# Shaping a minibinder for a Roadblock/LAMTOR2 domain

The starting design is an 83-residue minibinder that lays its third and fourth helices against a largely helical face of a Roadblock/LAMTOR2 domain-containing protein from Candidatus Bathyarchaeota.

Target sequence: MGPEFSTGSAPFQDRQLHAAIAELENAVIALFWEGREPRLGTLTVTLPDRSSSPLLGDRDRQLGLILGAHIAAITGRMALVSTNLPLSIGEGAGKVLLGLVREIISCDGED

Starting binder: SEKLLKEFKSLIKKLAKKYPKEAKELEKYYEKVKKAGKINENEASAVLESLFMAADDEDNDEEFREHMFDVGDDLAELILKSN

Predicted starting complex, target first:
Amino acid sequence: MGPEFSTGSAPFQDRQLHAAIAELENAVIALFWEGREPRLGTLTVTLPDRSSSPLLGDRDRQLGLILGAHIAAITGRMALVSTNLPLSIGEGAGKVLLGLVREIISCDGED
Amino acid sequence: SEKLLKEFKSLIKKLAKKYPKEAKELEKYYEKVKKAGKINENEASAVLESLFMAADDEDNDEEFREHMFDVGDDLAELILKSN
């Protein structure tokens, strides 16, 4: 069996935001999207030495870098992040997604 | 906003006791944001990574850690608005 994604979701205005996070021995893969169907979006990578790079795509790039920074900081691993949010998503979505990261990783790592 | 910047500065001073390297780095970014009103995306990412590392430190009391996460989240939203 391969690694499993731990998932979470939260409402934001009239939408539903989703996160799915898989922790590997040397990296974390995290997917963030809006709506029923998971979708791959803008890809970013963040290393635990405070360096980061957009890999593919331009939309949501800053959000992906921010989420990657959070994940790398609390796991000590490089973070490979996909973000796919609609352009019309309002202010505050970032805080919701940052909170989902903490919920998912904290629950998995407790004990 | 002005309230967030004041709060950010206050937290940098508190961090300097236990996290002098992180506090030094955050001070640099604080001054850049204060002066320019903008910082590049890699610098913003590095600032937030440093802040979230400090927020995750189990050696700090829980109220301080929660406050650090709140400031980090608010700073992240400020950065997203600016870009």

Binder Leu48, Ala76 and Leu80 gather around target Ile66, while binder Phe52 rests on target His70 and Leu98. Acidic side chains on helix 4 meet target Lys95 and Arg102. All structures and binding changes here are computed predictions, not measurements.

## p.Phe52Leu

Can leucine replace this helix 3 phenylalanine? Predicted binding is much weaker. The ring lies against target His70 and Leu98, and with leucine the binder cannot be placed reliably, suggesting that the site needs a broad aromatic surface.

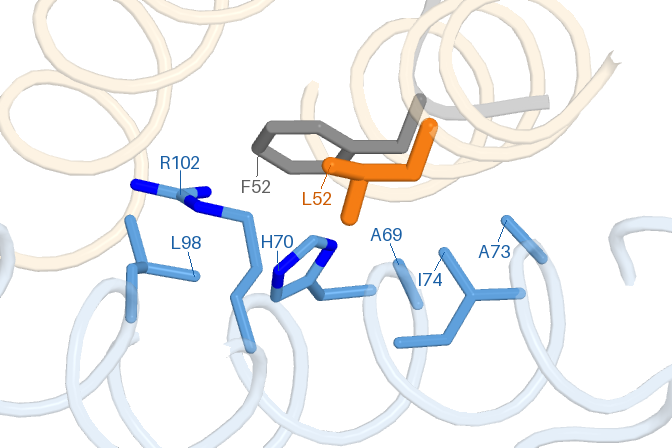
p.Phe52Leu overlaid on the earlier pose near target His70 and Leu98, with the old side chain gray, the new orange and target residues blue. In every panel, a dashed line is a polar contact in that particular model; the text goes by what most predictions agree on, which may be fewer bonds.

## p.Asp73Phe

What does an aromatic ring do here on helix 4? It is predicted to be very harmful. Aspartate touches target Lys95 and Leu98 and pairs with Arg102. No dependable pose remains, perhaps because phenylalanine cannot balance those positive charges.

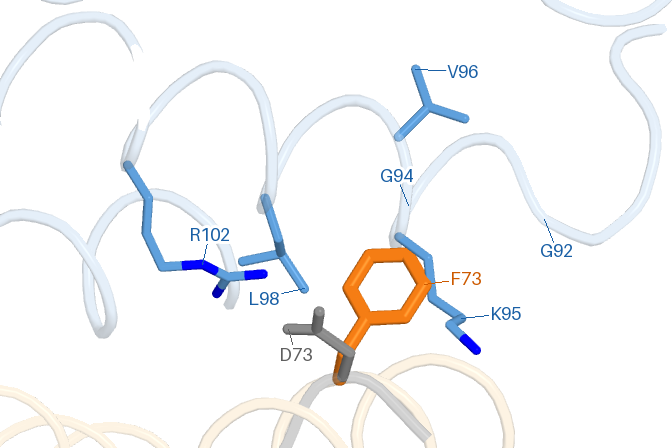
p.Asp73Phe overlaid on the earlier pose near target Lys95, Leu98 and Arg102.

## p.Phe52Arg/p.Asp73Ile

How do arginine and isoleucine fare at these same positions? They are predicted to impair binding severely, leaving the pose uncertain. The ring on target His70 and the salt bridge to target Arg102 are removed together, so either loss could be responsible.

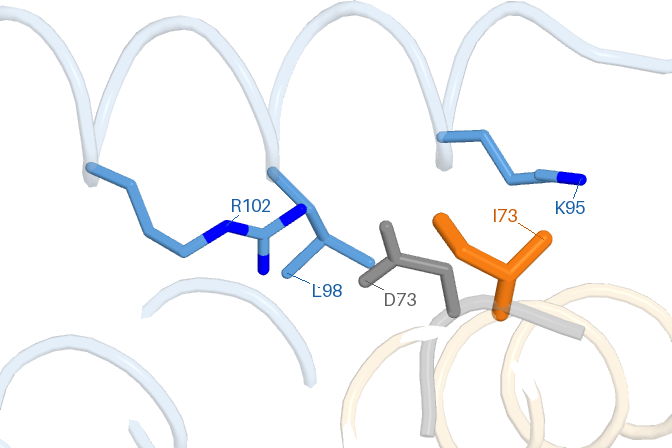
p.Asp73Ile overlaid on the earlier pose near target Lys95, Leu98 and Arg102.

## p.Glu41Met/p.Ala76Trp

What about methionine in a loop and tryptophan on helix 4? Predicted binding is far weaker, with no clear docking. Methionine cannot keep glutamate's salt bridge to target Arg61, and tryptophan may be too bulky where alanine meets target Ile66.

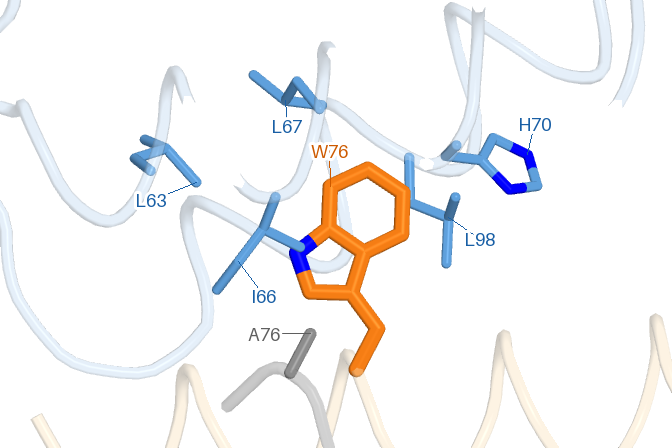
p.Ala76Trp near target Leu63, Ile66 and Leu67.

## p.Asn42Gln

Does lengthening a loop amide matter? The substitution is predicted to improve binding, and this becomes the working design. Asparagine hydrogen-bonds to target Ser52, whereas glutamine only brushes that residue and Pro54. The benefit may be indirect: binder Glu49 gains contact with target Pro48 and a hydrogen bond to the target's Arg50 backbone, while binder Ile79 reaches target Ile66.

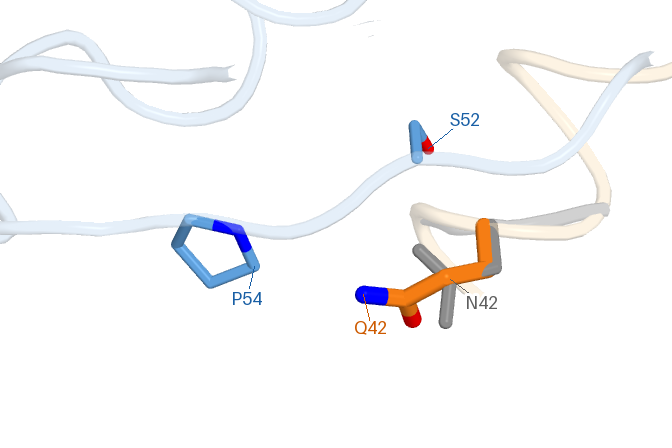
p.Asn42Gln near target Ser52 and Pro54.

## p.Glu41Tyr/p.Ala76Ser

What if the loop takes tyrosine and helix 4 takes serine? The pair is predicted to be harmful. Tyrosine rests on target Gln62, giving up glutamate's contacts with Arg61 and Leu65, and binder Ile79 leaves target Gln62. Serine still touches target Ile66, though its hydroxyl may suit that nonpolar neighbor poorly.

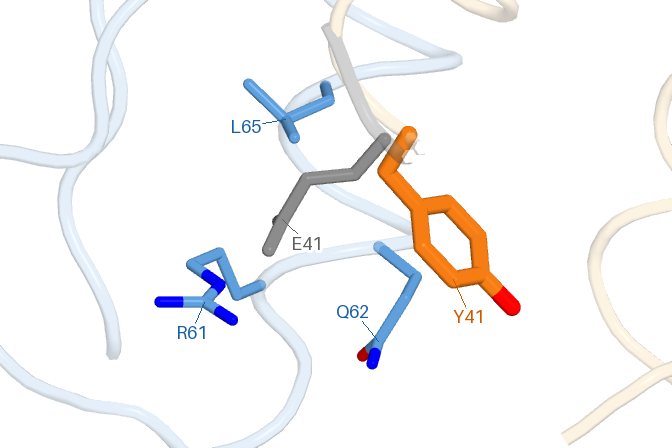
p.Glu41Tyr near target Arg61, Gln62 and Leu65.

## p.Glu49Gln/p.Phe52Tyr

How does helix 3 respond to glutamine and tyrosine? They are predicted to be harmless but bring no gain, and are not kept. Glutamine hydrogen-bonds to the target backbone at Leu47 and Pro48 instead of Arg50. Tyrosine holds target His70 but leaves Leu98, and binder Ser45 loses its bond to target Ser52. Gains and losses may cancel.

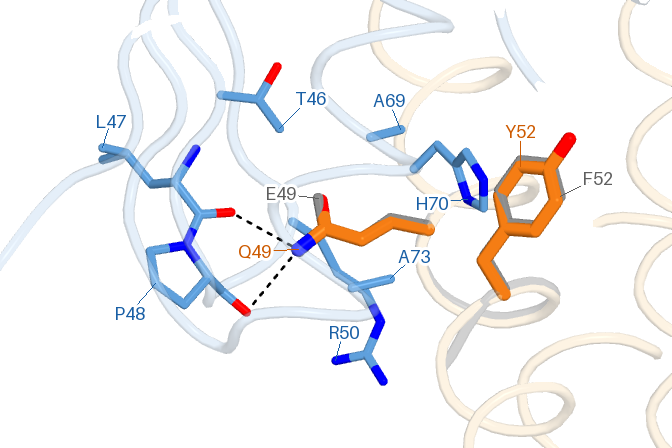
p.Glu49Gln/p.Phe52Tyr near target Leu47, Pro48 and His70.

## p.Glu49Met/p.Phe52Arg

And methionine and arginine in the same places? Predicted binding is much weaker, and the placement is unreliable. Methionine cannot copy glutamate's hydrogen bond to the target's Arg50 backbone, while arginine puts a charge where a ring covered target His70 and Leu98.

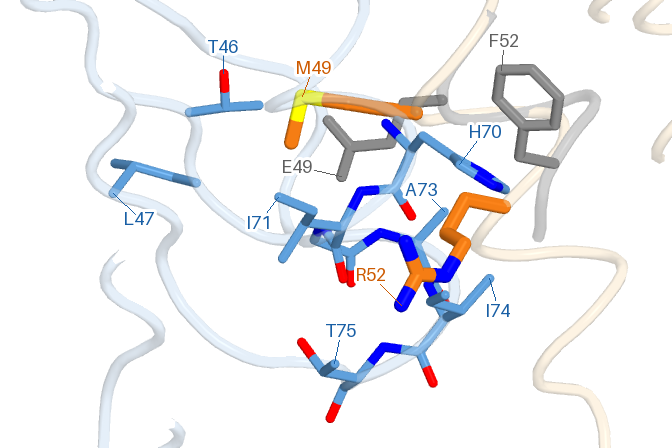
p.Glu49Met/p.Phe52Arg overlaid on the earlier pose near target Leu47, His70 and Ala73.

## p.Glu77Leu/p.Lys81His

Can the end of helix 4 take leucine and histidine? The change is predicted to be very harmful and yields no trustworthy pose. Leucine cannot reproduce glutamate's hydrogen bonds to the target backbone at Gly92, Gly94 and Lys95. Mostly neutral histidine probably also forfeits lysine's salt bridge to target Glu91.

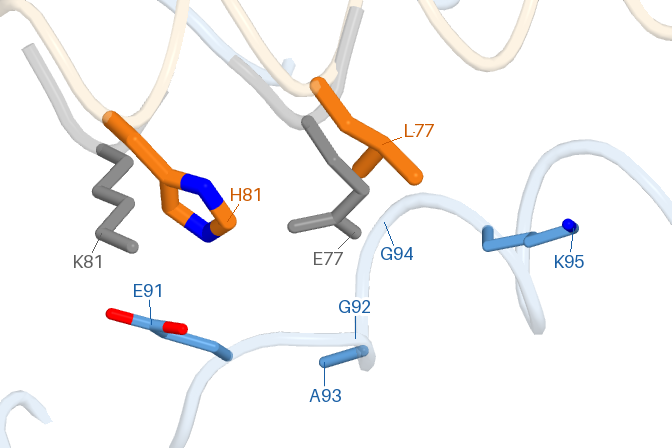
p.Glu77Leu/p.Lys81His near target Glu91, Gly92 and Lys95.

## p.Glu22Phe/p.Lys81Thr

What follows from phenylalanine on helix 2 and threonine on helix 4? Together they are predicted to impair binding greatly. Glutamate only grazes target Arg50, and phenylalanine finds no lasting partner. Threonine touches target Glu91 without lysine's charge pairing. Losses elsewhere may contribute: binder Glu41 releases target Arg61 and Leu65, and binder Ser45 loses its bond to target Ser52.

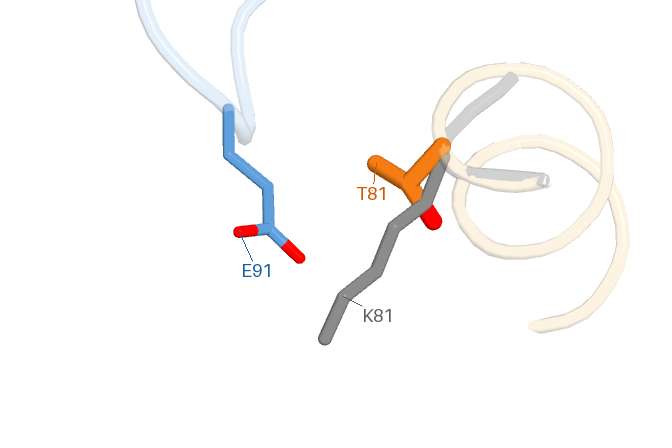
p.Lys81Thr beside target Glu91.

## p.Ser50Val/p.Phe52Arg

Do valine and arginine suit helix 3? Predicted binding is far weaker, with the docking unresolved. Valine lacks serine's hydroxyl for bonding to target Arg50, and arginine again removes the ring from target His70. Their effects cannot be separated.

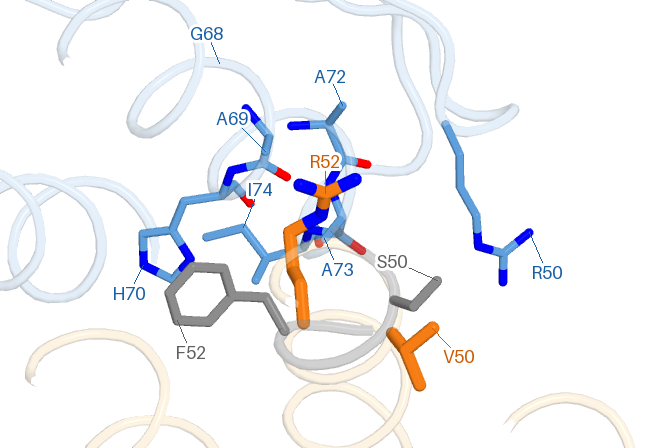
p.Ser50Val/p.Phe52Arg overlaid on the earlier pose near target Arg50 and His70.

## p.Ser45Pro/p.Phe52Tyr

What happens when helix 3 receives proline and tyrosine? The pair is predicted to be helpful, and both join the working design. Proline trades serine's hydrogen bonds to target Ser52 and Leu65 for nonpolar contact with Leu65, while tyrosine keeps a ring on target His70 but leaves Leu98. Binder Glu41 exchanges target Arg61 and Leu65 for a backbone hydrogen bond to Gln62, and binder Glu49 loses its bond to the target's Arg50 backbone.

Proline is often tolerated near the start of a helix and may supply the gain, although neither substitution is tested alone.

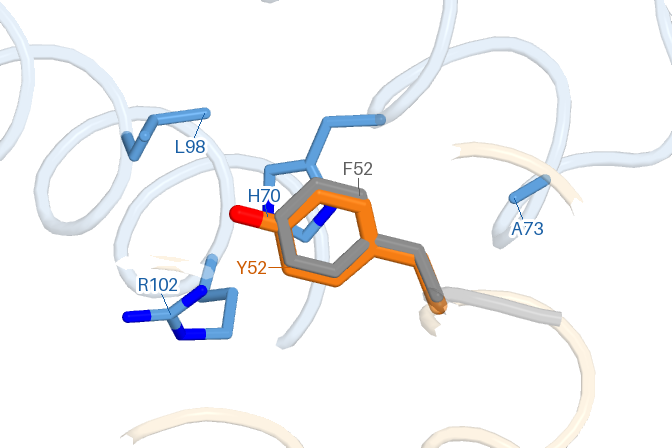
p.Phe52Tyr near target His70, Ala73 and Leu98.

## p.Ala46Trp/p.Leu80Ile

How about tryptophan on helix 3 and isoleucine on helix 4? Predicted binding is much weaker. Tryptophan leans on target Arg50, which alanine hardly reaches. Isoleucine retains target Leu63 and Ile66 but loses Gln62. These modest shifts do not explain so large a drop.

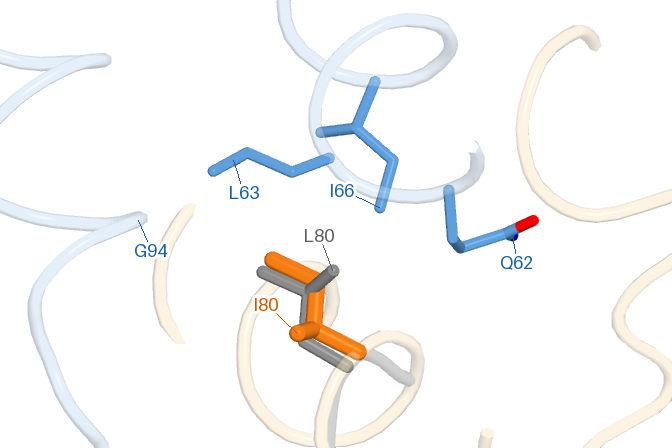
p.Leu80Ile near target Gln62, Leu63 and Ile66.

## p.Glu49Gln/p.Ala54Met

What do glutamine and methionine bring to helix 3? Predicted binding is stronger, and the working design takes both. Glutamine preserves glutamate's contacts with target Arg50, Ala69 and Ala73 and adds a hydrogen bond to the target's Leu47 backbone, plausibly because an amide can donate one. Neither alanine nor methionine at binder position 54 steadily touches the target, so any contribution there is probably indirect.

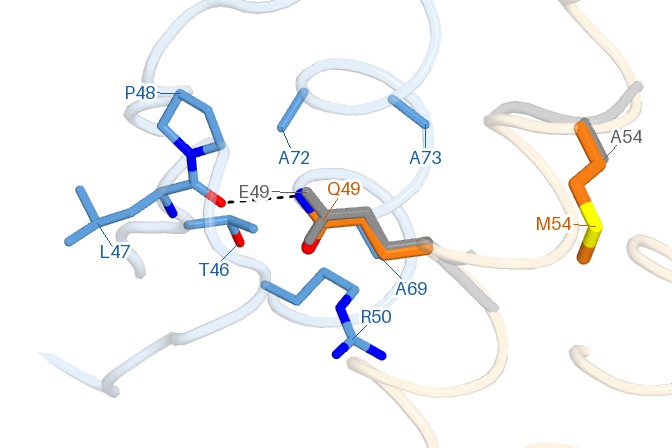
p.Glu49Gln/p.Ala54Met with target Leu47, Arg50, Ala69 and Ala73.

## p.Pro45Ser/p.Tyr52Arg

Can serine return to helix 3 alongside arginine? This is predicted to be very harmful. It removes the proline on target Leu65 and the ring on target His70. As in every design with binder Arg52, no convincing pose emerges.

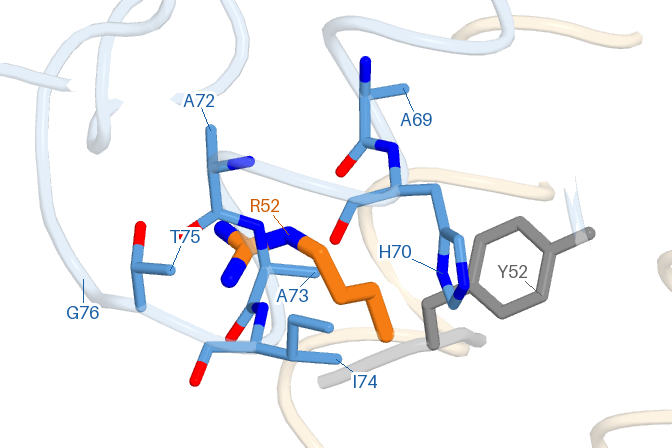
p.Tyr52Arg overlaid on the earlier pose near target His70, Ala73 and Ile74.

## p.Glu77Lys

What does reversing this charge on helix 4 do? It is predicted to impair binding. Glutamate accepts hydrogen bonds from the target backbone at Gly92 and Lys95, whereas lysine merely skims those residues and Glu91. The site appears to need an acceptor, which lysine's side chain lacks.

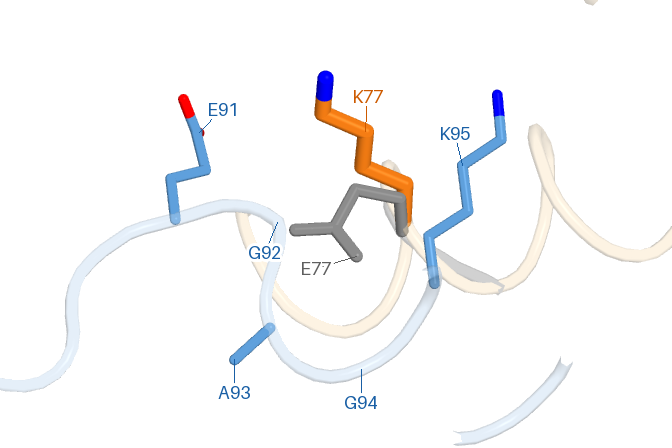
p.Glu77Lys near target Glu91, Gly92 and Lys95.

## p.Pro45Ser/p.Gln49Met

How do serine and methionine compare on helix 3? Predicted binding is weaker. Serine scarcely reaches target Leu65, and methionine keeps glutamine's packing without its bond to target Leu47. Binder Glu41 returns from target Gln62 to Arg61 and Leu65, and binder Glu77 regains a bond to target Gly94, but apparently these do not compensate.

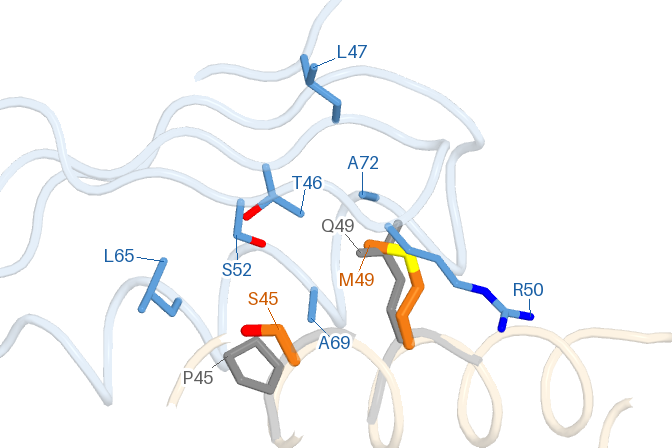
p.Pro45Ser/p.Gln49Met near target Leu47, Arg50 and Leu65.

## p.Pro45Gly/p.Glu77Lys

What if glycine on helix 3 accompanies lysine on helix 4? The pair is predicted to impair binding severely, leaving no reliable pose. Lysine alone costs less, so glycine probably adds to the damage by removing proline's contact with target Leu65 or loosening the helix.

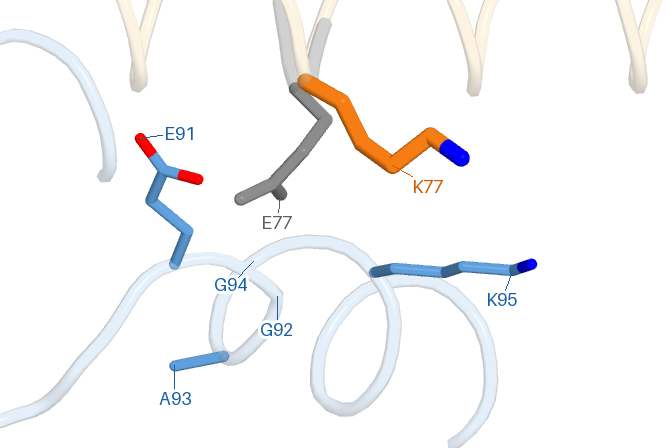
p.Glu77Lys near target Gly92, Gly94 and Lys95.

## p.Asn42Gln/p.Ser45Pro/p.Glu49Gln/p.Phe52Tyr/p.Ala54Met

The best design carries these five substitutions. Its predicted binding is much stronger than the starting design's, and its interface is modelled with confidence.

Final binder: SEKLLKEFKSLIKKLAKKYPKEAKELEKYYEKVKKAGKINEQEAPAVLQSLYMMADDEDNDEEFREHMFDVGDDLAELILKSN

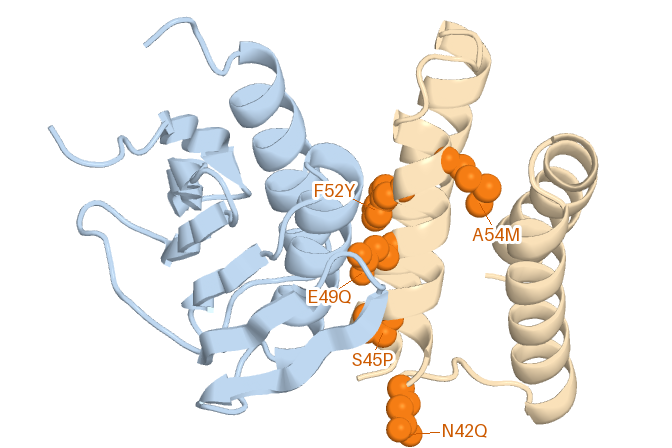
The final complex, with the target pale blue, the binder pale orange and the substituted side chains as orange spheres.

## What this target wants

On binder helix 3, the predictions favor phenylalanine or tyrosine at 52 against target His70, proline at 45 against target Leu65, and glutamine at 49 bonding to the target's Leu47 backbone. The last two preferences rest on paired substitutions. In the preceding loop, glutamine is favored over asparagine at 42.

On helix 4, they favor aspartate at 73 beside target Arg102 and glutamate at 77 facing the target backbone around Gly92 and Lys95. Less directly, they support keeping binder Ala76 and Leu80 against target Ile66, and binder Lys81 beside target Glu91.

They argue against leucine or arginine at binder position 52, replacing the acids at 73 and 77 with nonpolar side chains, and reversing the charge at 77. Paired substitutions also caution against glycine at 45 and tryptophan at 46 or 76.